Client: An exposed leucine, lying on a strand close to an aspartate, marks the middle of this site on uncharacterized protein R07B1.7 from Caenorhabditis elegans. I have a 66-residue minibinder of three helices and a series of variants to compare.

The target sequence is: MFRNLTEQIDNSVCVYCLKSDIPTSTTDIPTSTTPMTTSAPTTTMPRTVCQSCTLDATTVIMVHPSAKPFTSDTIDDTQTCAIRTLVCDARSPGGDVLVSFNRDDSGSTGGPNTFTTILNCNDDMQWTLSGIVITEIECQSA

The starting binder is: GPLERFERIFASFEDKEYGFEFFRRLLRDLRRKYKKNPKLRKEYRESQRAFRYLYKQYKKWKAENQ

Modelled complex:
Amino acid sequence: MFRNLTEQIDNSVCVYCLKSDIPTSTTDIPTSTTPMTTSAPTTTMPRTVCQSCTLDATTVIMVHPSAKPFTSDTIDDTQTCAIRTLVCDARSPGGDVLVSFNRDDSGSTGGPNTFTTILNCNDDMQWTLSGIVITEIECQSA
Amino acid sequence: GPLERFERIFASFEDKEYGFEFFRRLLRDLRRKYKKNPKLRKEYRESQRAFRYLYKQYKKWKAENQ
């Protein structure tokens, strides 16, 4: 009989409580740059720091037996700050996925079939999720 | 239902201890979500029961096969 399961499950709730109060809209993105139409790919402004995050700024790890590659992992650096979109698909229809952040130190989330994570590049060239710096990320499916 | 889902998780891992850790992490995520959406409380409770049942069966099997 498992009398202690509820106590074990409560362990991670505090991580989200502490993180939820951090401001999510961190920096006023300076949007007053004249709208540069990039239809002519010629004179581009130098890239800003928050446009310059690379894939290496967050390591995709595969440390768990359930780990699999992300189905898609792409950067859009054409907007004010770079955005990274990572798609984690289940191994089979109806299967569960989990995406883990910082080896669970910043939580895990997921659901059935697929989960899409959107990371935002900050002014320190780091990928963030709701203002939390993500240094390691992992796609998992049963 | 949740029991069928979690039996699949248990079956998909050769390392059964890790399978229960994966299951525990799904429960943790579901608990966080049901606090924002009370309609998920039933699913959370059923998932907890599935975990307890499967873990009990696993421990019994492990004791019998050591």
């Amino acid at each position: 009989m498992f009398r202690n399961l509820t106590e074990q499950i409560d362990n991670s709730v505090c991580v989200y409580c502490l993180k939820s109060d951090i401001p999510t809209s961190t920096t006023d993105i300076p949007t007053s740059t004249t709208p540069m139409t990039t239809s002519a790919p010629t004179t581009t402004m130098p890239r800003t720091v928050c446009q310059s995050c690379t894939l290496d700024a967050t390591t995709v790890i595969m440390v768990h037996p359930s780990a699999k590659p992300f189905t898609s992992d792409t950067i859009d650096d054409t907007q004010t700050c770079a955005i990274r979109t990572l798609v984690c698909d289940a191994r089979s229809p109806g299967g569960d996925v989990l995406v883990s952040f910082n080896r669970d130190d910043s939580g895990s989330t997921g659901g059935p079939n697929t989960f899409t994570t959107i990371l935002n590049c900050n002014d320190d060239m780091q990928w963030t999720l709701s203002g939390i710096v993500i240094t390691e990320i992992e796609c998992q499916s049963a | 239902g949740p029991l069928e889902r979690f039996e699949r998780i248990f079956a998909s891992f050769e390392d059964k201890e890790y399978g229960f850790e994966f299951f525990r992490r799904l429960l943790r995520d579901l608990r966080r979500k049901y606090k924002k959406n009370p309609k998920l409380r039933k699913e959370y409770r059923e998932s907890q029961r599935a975990f307890r049942y499967l873990y009990k069966q696993y421990k019994k099997w492990k004791a019998e096969n050591q």

Consultant: All the structures here are computed, and every outcome comes from assessing those modelled interfaces, with nothing measured. Your leucine is target Leu98, covered by Phe22, Arg25 and Leu26 from the binder's second helix. From its first helix, Arg5 forms a salt bridge with target Asp96.

Client: Does R31K/K35G/F51Y improve the fit to the target?

Consultant: No, predicted binding is about the same. Binder positions 31 and 35 in the second helix and 51 in the third make no lasting contact with the target, before or after. The binder shifts, with its Phe22 gaining target Asp96 but leaving Ser66 and Ser141. The start remains the best design so far.

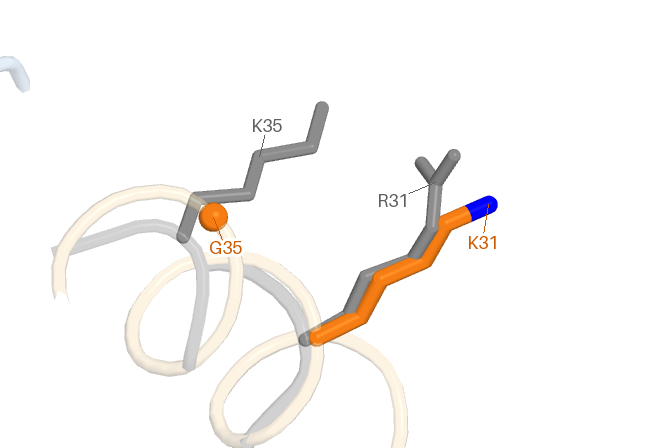
R31K and K35G, with no target residue near enough to draw; in the close-ups, old side chains are gray, new ones orange and target residues blue. In every panel, a dashed line is a polar contact in that particular model; the description keeps to bonds found in a majority of the models.

Client: Were the binder to carry R28K/R31K/R32G, how would it fare?

Consultant: Likely worse than the start. In the second helix, Gly32 gives up the arginine's faint contact with target Ser108 and Thr109, while Lys28 and Lys31 reach target Ile9 in a shifted pose. Glycine may also loosen the helix, though this candidate cannot separate the three mutations.

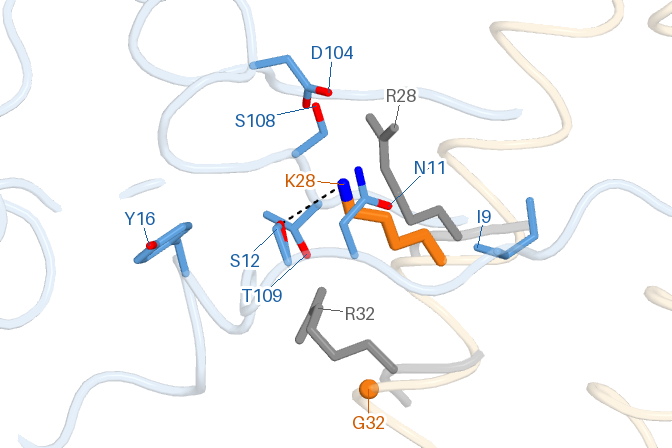
R28K and R32G, with target Ile9, Asn11, Ser12, Ser108 and Thr109.

Client: Is F23I/K35G something I'd regret ordering?

Consultant: No, it is predicted to improve binding. Neither second-helix position holds a contact with the target in either form, but binder Arg25 gains a hydrogen bond to target His64, so the effect may be indirect. Both mutations carry forward in the best design so far.

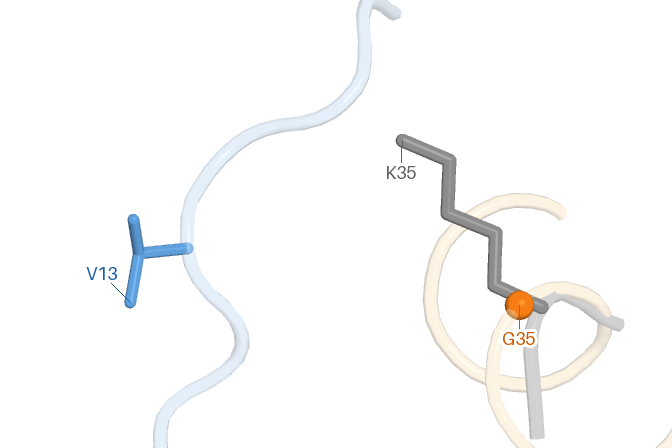
K35G, with target Val13.

Client: After Y18V/L27F/D29Y, does the binder hold the target more or less avidly?

Consultant: Apparently neither; modelled binding looks unchanged, and the mutations are left behind. All three sit in the second helix. The small Val18 loses the tyrosine's hydrogen bonds to target Ser66 and Gln140, and position 27 trades target Ile9 for Leu5. Tyr29 drops the aspartate's hydrogen bonds to target Thr109 and Gly110 but lies against both and Phe115, so added packing may offset lost polar contacts.

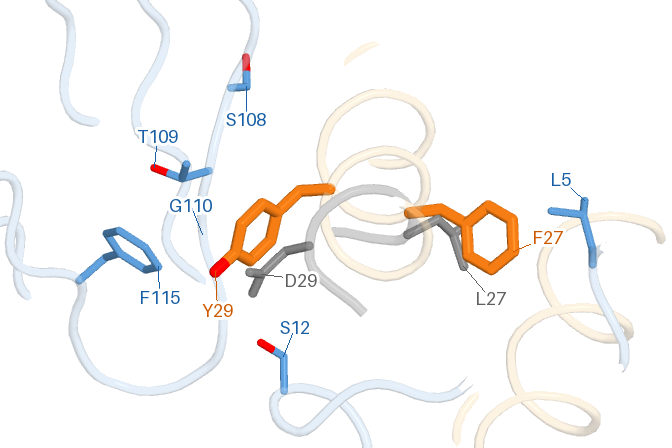
D29Y and L27F, with target Leu5, Thr109, Gly110 and Phe115.

Client: Does Q48Y leave binding unchanged?

Consultant: Yes, as predicted here, so it is not kept. Neither glutamine nor tyrosine at this third-helix position engages the target. The pose adjusts and binder Arg28 picks up a salt bridge to target Asp104, without net benefit.

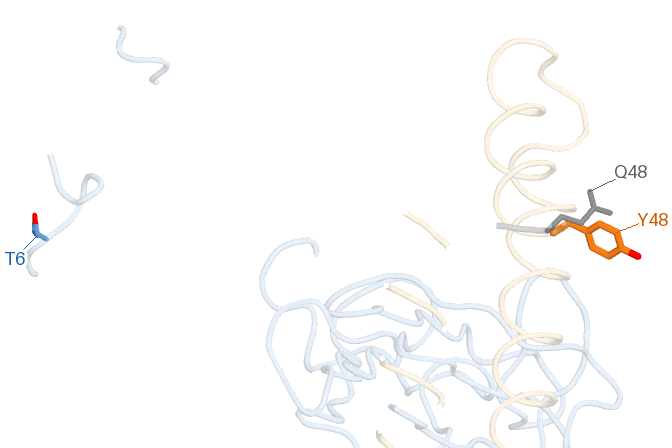
Q48Y, with target Thr6.

Client: In what direction, if any, would I9F move binding?

Consultant: Sharply downward, by prediction. Binder Ile9, in the first helix, rests against target Ala142. With phenylalanine the binder cannot be placed reliably, so there are no new contacts to interpret. My inference is that the ring is too bulky for a space that suits isoleucine.

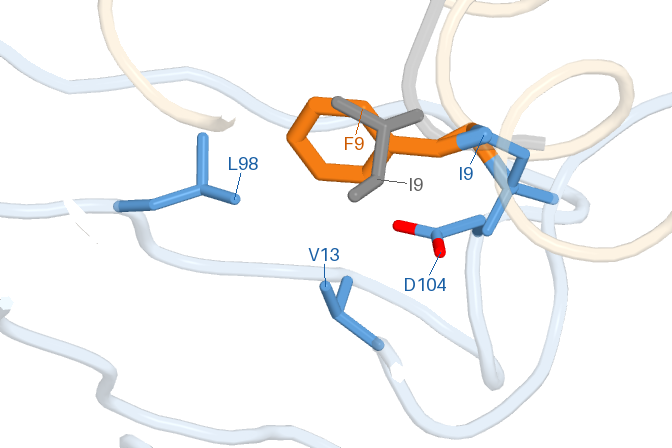
I9F, with target Ile9, Val13, Leu98 and Asp104.

Client: Does R31F/R52T make the two surfaces more complementary?

Consultant: No, computed binding is far worse. Binder Arg31 grazes target Ile9 and Asp10, and Arg52, in the third helix, grazes target Thr6. Their replacements offer little: Phe31 skims the same target stretch and Thr52 stays clear. The binder shifts and its Tyr18 loses target Pro65 and Ser66, which may matter more than the local changes.

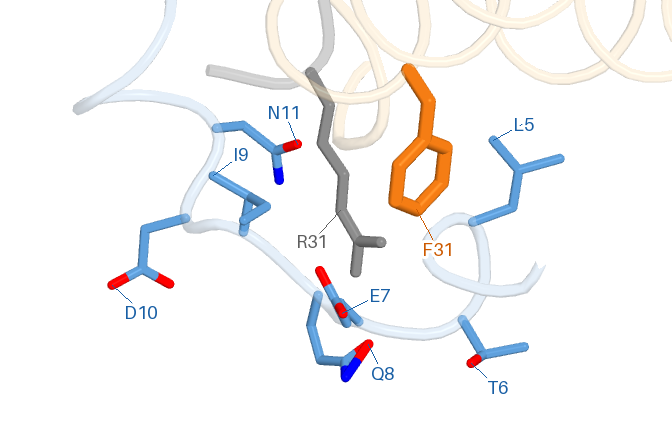
R31F, with the target stretch from Leu5 to Asn11.

Client: How would a candidate carrying Y18D/L26K compare with the best design so far?

Consultant: Likely on par, so it is not adopted. Binder Asp18 keeps only target Pro65 among the tyrosine's partners. Binder Lys26 preserves the leucine's packing against target Asp96 and Leu98, adding a salt bridge to Asp96 and a hydrogen bond to the Val97 backbone. A long hydrocarbon stem with a charged tip suits that spot, and one mutation may be paying for the other.

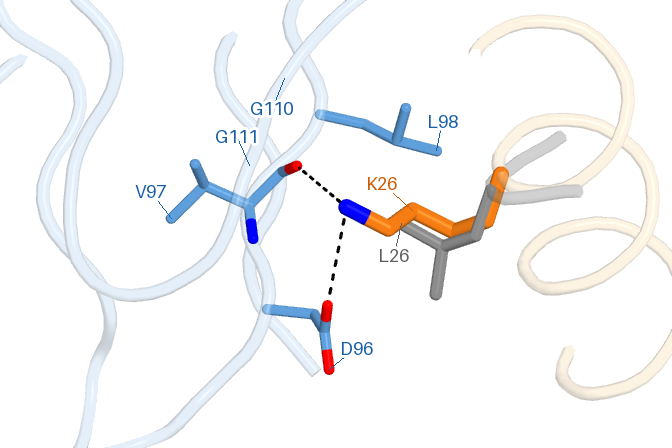
L26K, with target Asp96, Val97 and Leu98.

Client: Would I regret ordering K16P/R31K/R52N, as far as binding goes?

Consultant: No, binding is expected to improve, and all three join the best design so far. None of the new side chains keeps a contact with the target. Instead the binder resettles: its Ser12 meets target Ala142 and its Phe22 meets Asp96 and Val97, although its Tyr18 loses hydrogen bonds. Proline may steady the beginning of the second helix, but no single mutation can take the credit.

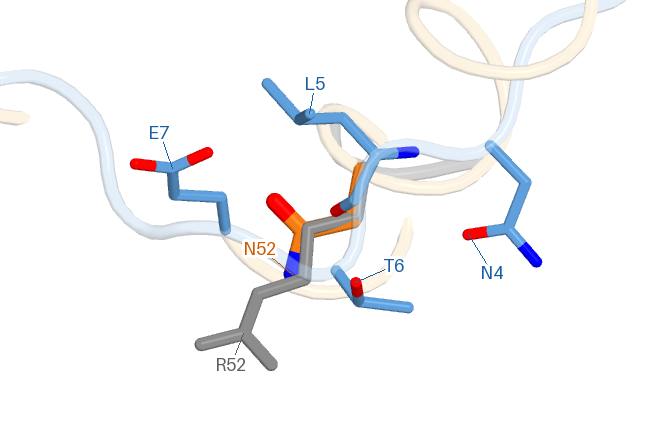
R52N, with target Asn4, Leu5, Thr6 and Glu7.

Client: With Y44S/L54D, is the target bound more or less avidly?

Consultant: Much less avidly, the prediction suggests, and no dependable arrangement of the complex emerges. Both positions are in the binder's third helix, where Tyr44 is off the interface and Leu54 only brushes target Phe2. Such sparse contacts don't explain the drop; replacing large hydrophobic side chains with small polar ones may undermine the binder's own fold.

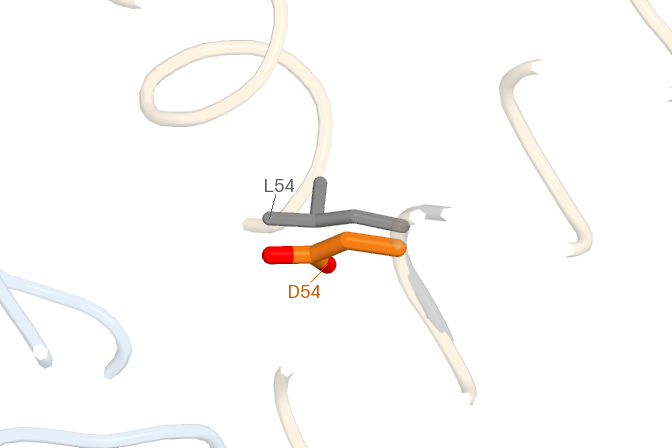
L54D, with no target residue near enough to draw.

Client: Does R5N/D29N/N52T leave binding where it is?

Consultant: No, predicted binding falls steeply, and the binder's placement becomes uncertain. Asparagine cannot reproduce the salt bridge from binder Arg5 to target Asp96. At position 29 it changes a side chain that hydrogen bonds to target Thr109 and the Gly110 backbone. Binder Asn52 has no contact to lose, so I suspect the other two mutations, without being able to divide the blame.

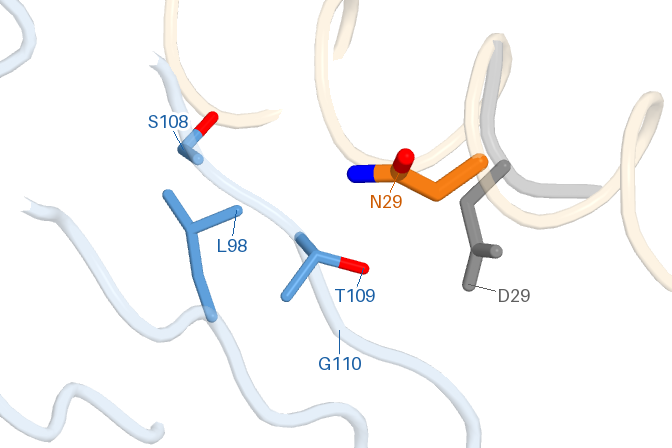
D29N, with target Leu98, Ser108, Thr109 and Gly110.

Client: Which way, if at all, would F13E move binding?

Consultant: Downward, in the model. Binder Phe13, in the loop after the first helix, nestles against target Ser66 and Ala142. Glutamate keeps Ala142 and makes a backbone hydrogen bond to target Arg3, but loses Ser66. The altered pose also puts binder Glu4 near the similarly charged target Asp10. The phenyl ring probably fills this patch better.

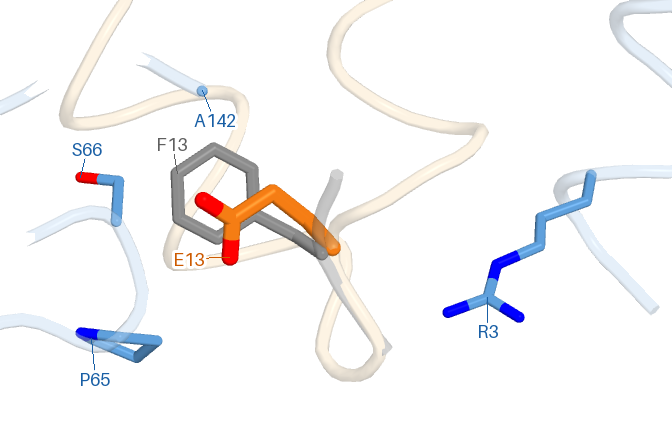
F13E, with target Arg3, Pro65, Ser66 and Ala142.

Client: Does R28K alone improve complementarity?

Consultant: No, predicted binding is unchanged, and arginine stays. Binder Arg28 forms a salt bridge with target Asp104, which lysine hardly reaches, so that bridge looks dispensable. This also points toward R32G as the liability in R28K/R31K/R32G, although the surrounding sequence differs.

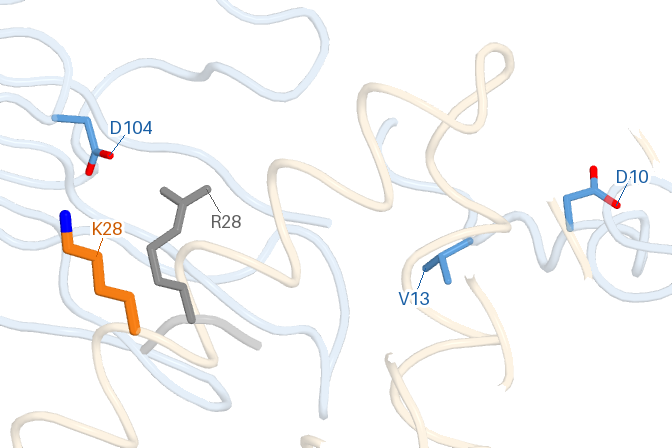
R28K, with target Asp10, Val13 and Asp104.

Client: Were the binder to carry F51Y as its only new mutation, how would it do?

Consultant: Likely better, and this candidate becomes the best design so far. Neither ring makes a stable contact with the target, and although the pose moves, the contacts don't explain the gain. The same mutation brings no predicted benefit within R31K/K35G/F51Y, so its value seems to depend on the rest of the binder.

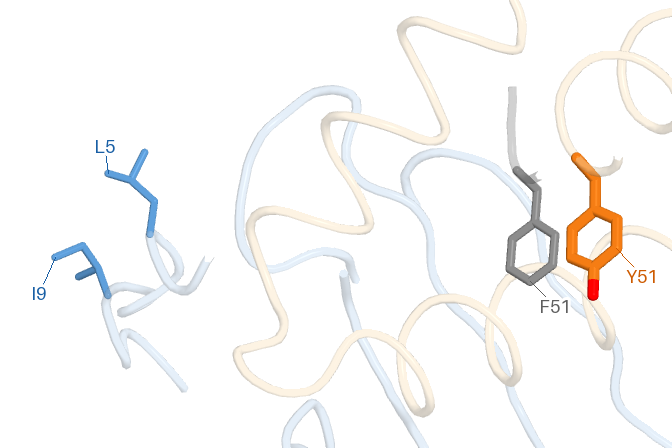
F51Y, with target Leu5 and Ile9.

Client: Is A11E/D29Q an order I'd regret?

Consultant: Probably; predicted binding gets much worse. Glu11, in the first helix, just reaches target Arg3, where alanine makes no contact. Binder Gln29 still hydrogen bonds to target Thr109, but bonds to the backbone of Ser108 in place of Gly110, and binder Tyr18 and Glu21 both lose target His64. Both amides tried at position 29 appear in poor candidates and tyrosine in a neutral one, always alongside other mutations.

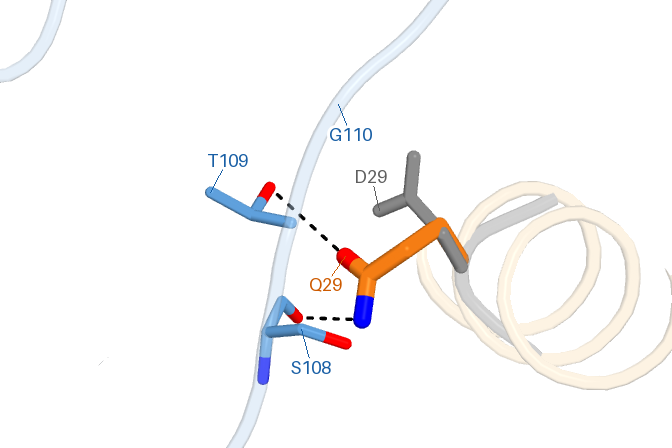
D29Q, with target Ser108, Thr109 and Gly110.

Client: After E21T/R25I, is binding more avid or less?

Consultant: Less avid, it seems from the model. In the second helix, Thr21 loses the glutamate's hydrogen bond to target His64. Binder Ile25 still covers target Leu98 but cannot supply the arginine's hydrogen bond to Ser100 or its salt bridge to Asp104. Hydrophobic contact alone appears insufficient here, though either mutation could contribute.

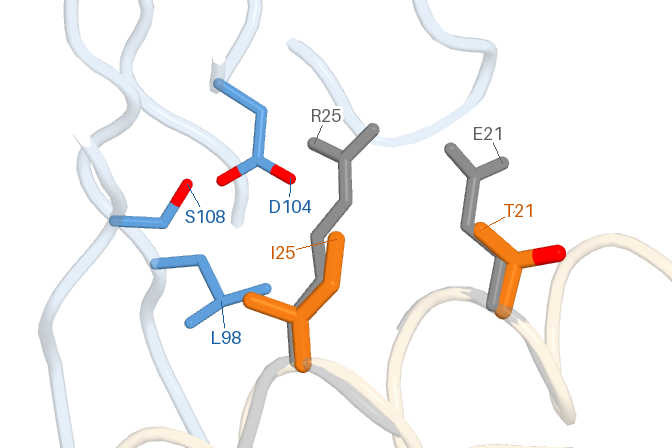
R25I and E21T, with target Leu98, Asp104 and Ser108.

Client: Is binding the same with F10T?

Consultant: Yes, about the same in the prediction, so phenylalanine stays. Binder Phe10, in the first helix, leans on target Phe2, and threonine lets go of it. The pose shifts and the binder's Gly1 and Glu4 gain hydrogen bonds near the target's amino terminus, which may compensate.

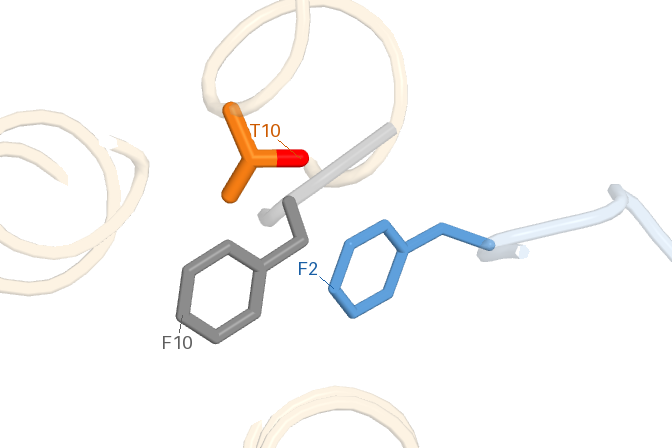
F10T, with target Phe2.

Client: In what direction, if any, does F13W/E14Q/L54M take binding?

Consultant: Far downward, by prediction. In the binder's loop, Trp13 hydrogen bonds to target Ser66 but gives up the phenylalanine's packing against Pro65 and Ala142. Binder Gln14 newly touches target Cys17, and Met54 touches target Phe2 and Leu5, yet hydrogen bonds to target His64 and Ser100 disappear. The larger ring may unseat the binder, though it is not tested alone.

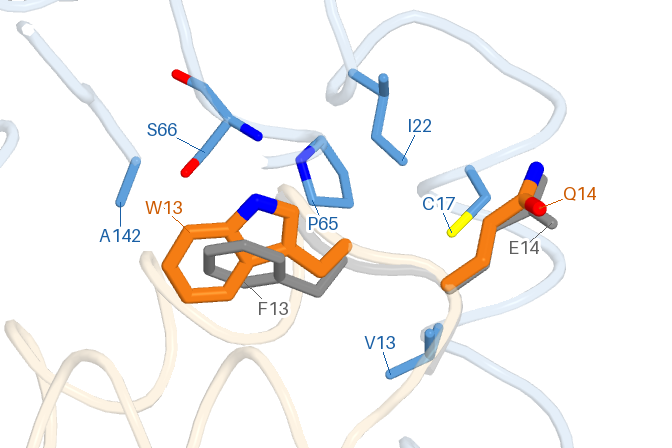
F13W and E14Q, with target Cys17, Pro65, Ser66 and Ala142.

Client: Which design comes out best overall?

Consultant: The one carrying K16P/F23I/R31K/K35G/F51Y/R52N. It is predicted to bind far better than the start, with a confidently modelled interface.

Its sequence is: GPLERFERIFASFEDPEYGFEFIRRLLRDLKRKYGKNPKLRKEYRESQRAYNYLYKQYKKWKAENQ

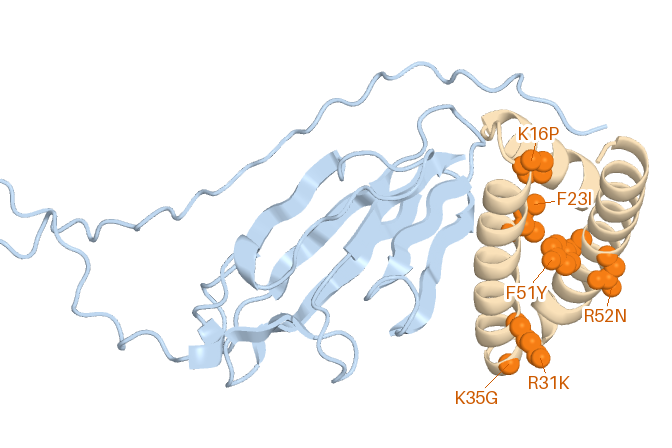
The whole final complex, with the target pale blue, the binder pale orange and side chains that differ from the start as orange spheres.

Client: So what does this target want from a binder?

Consultant: The predictions favor a helix laid across target Leu98, with hydrophobic packing from binder Phe22 and Leu26 and polar contacts around it. On the binder, they favor arginine at 5 for target Asp96, glutamate at 21 for His64, arginine at 25 for Ser100 and Asp104, and aspartate at 29 for Thr109 and Gly110, although that evidence comes from combined mutations. Single mutations support binder Ile9 and Phe13 beside target Ala142: a branched aliphatic side chain at the first and a phenyl ring at the second.

Binder positions 10, 18 and 28 look more forgiving, and lysine may serve at 26. The predictions disfavor a bulky ring at 9, an acid at 13 and removal of the charged contacts, and possibly glycine at 32 or small polar residues at 44 and 54. The favored mutations all lie at positions with little direct contact, so the models support preserving the central contacts while varying the scaffold that presents them.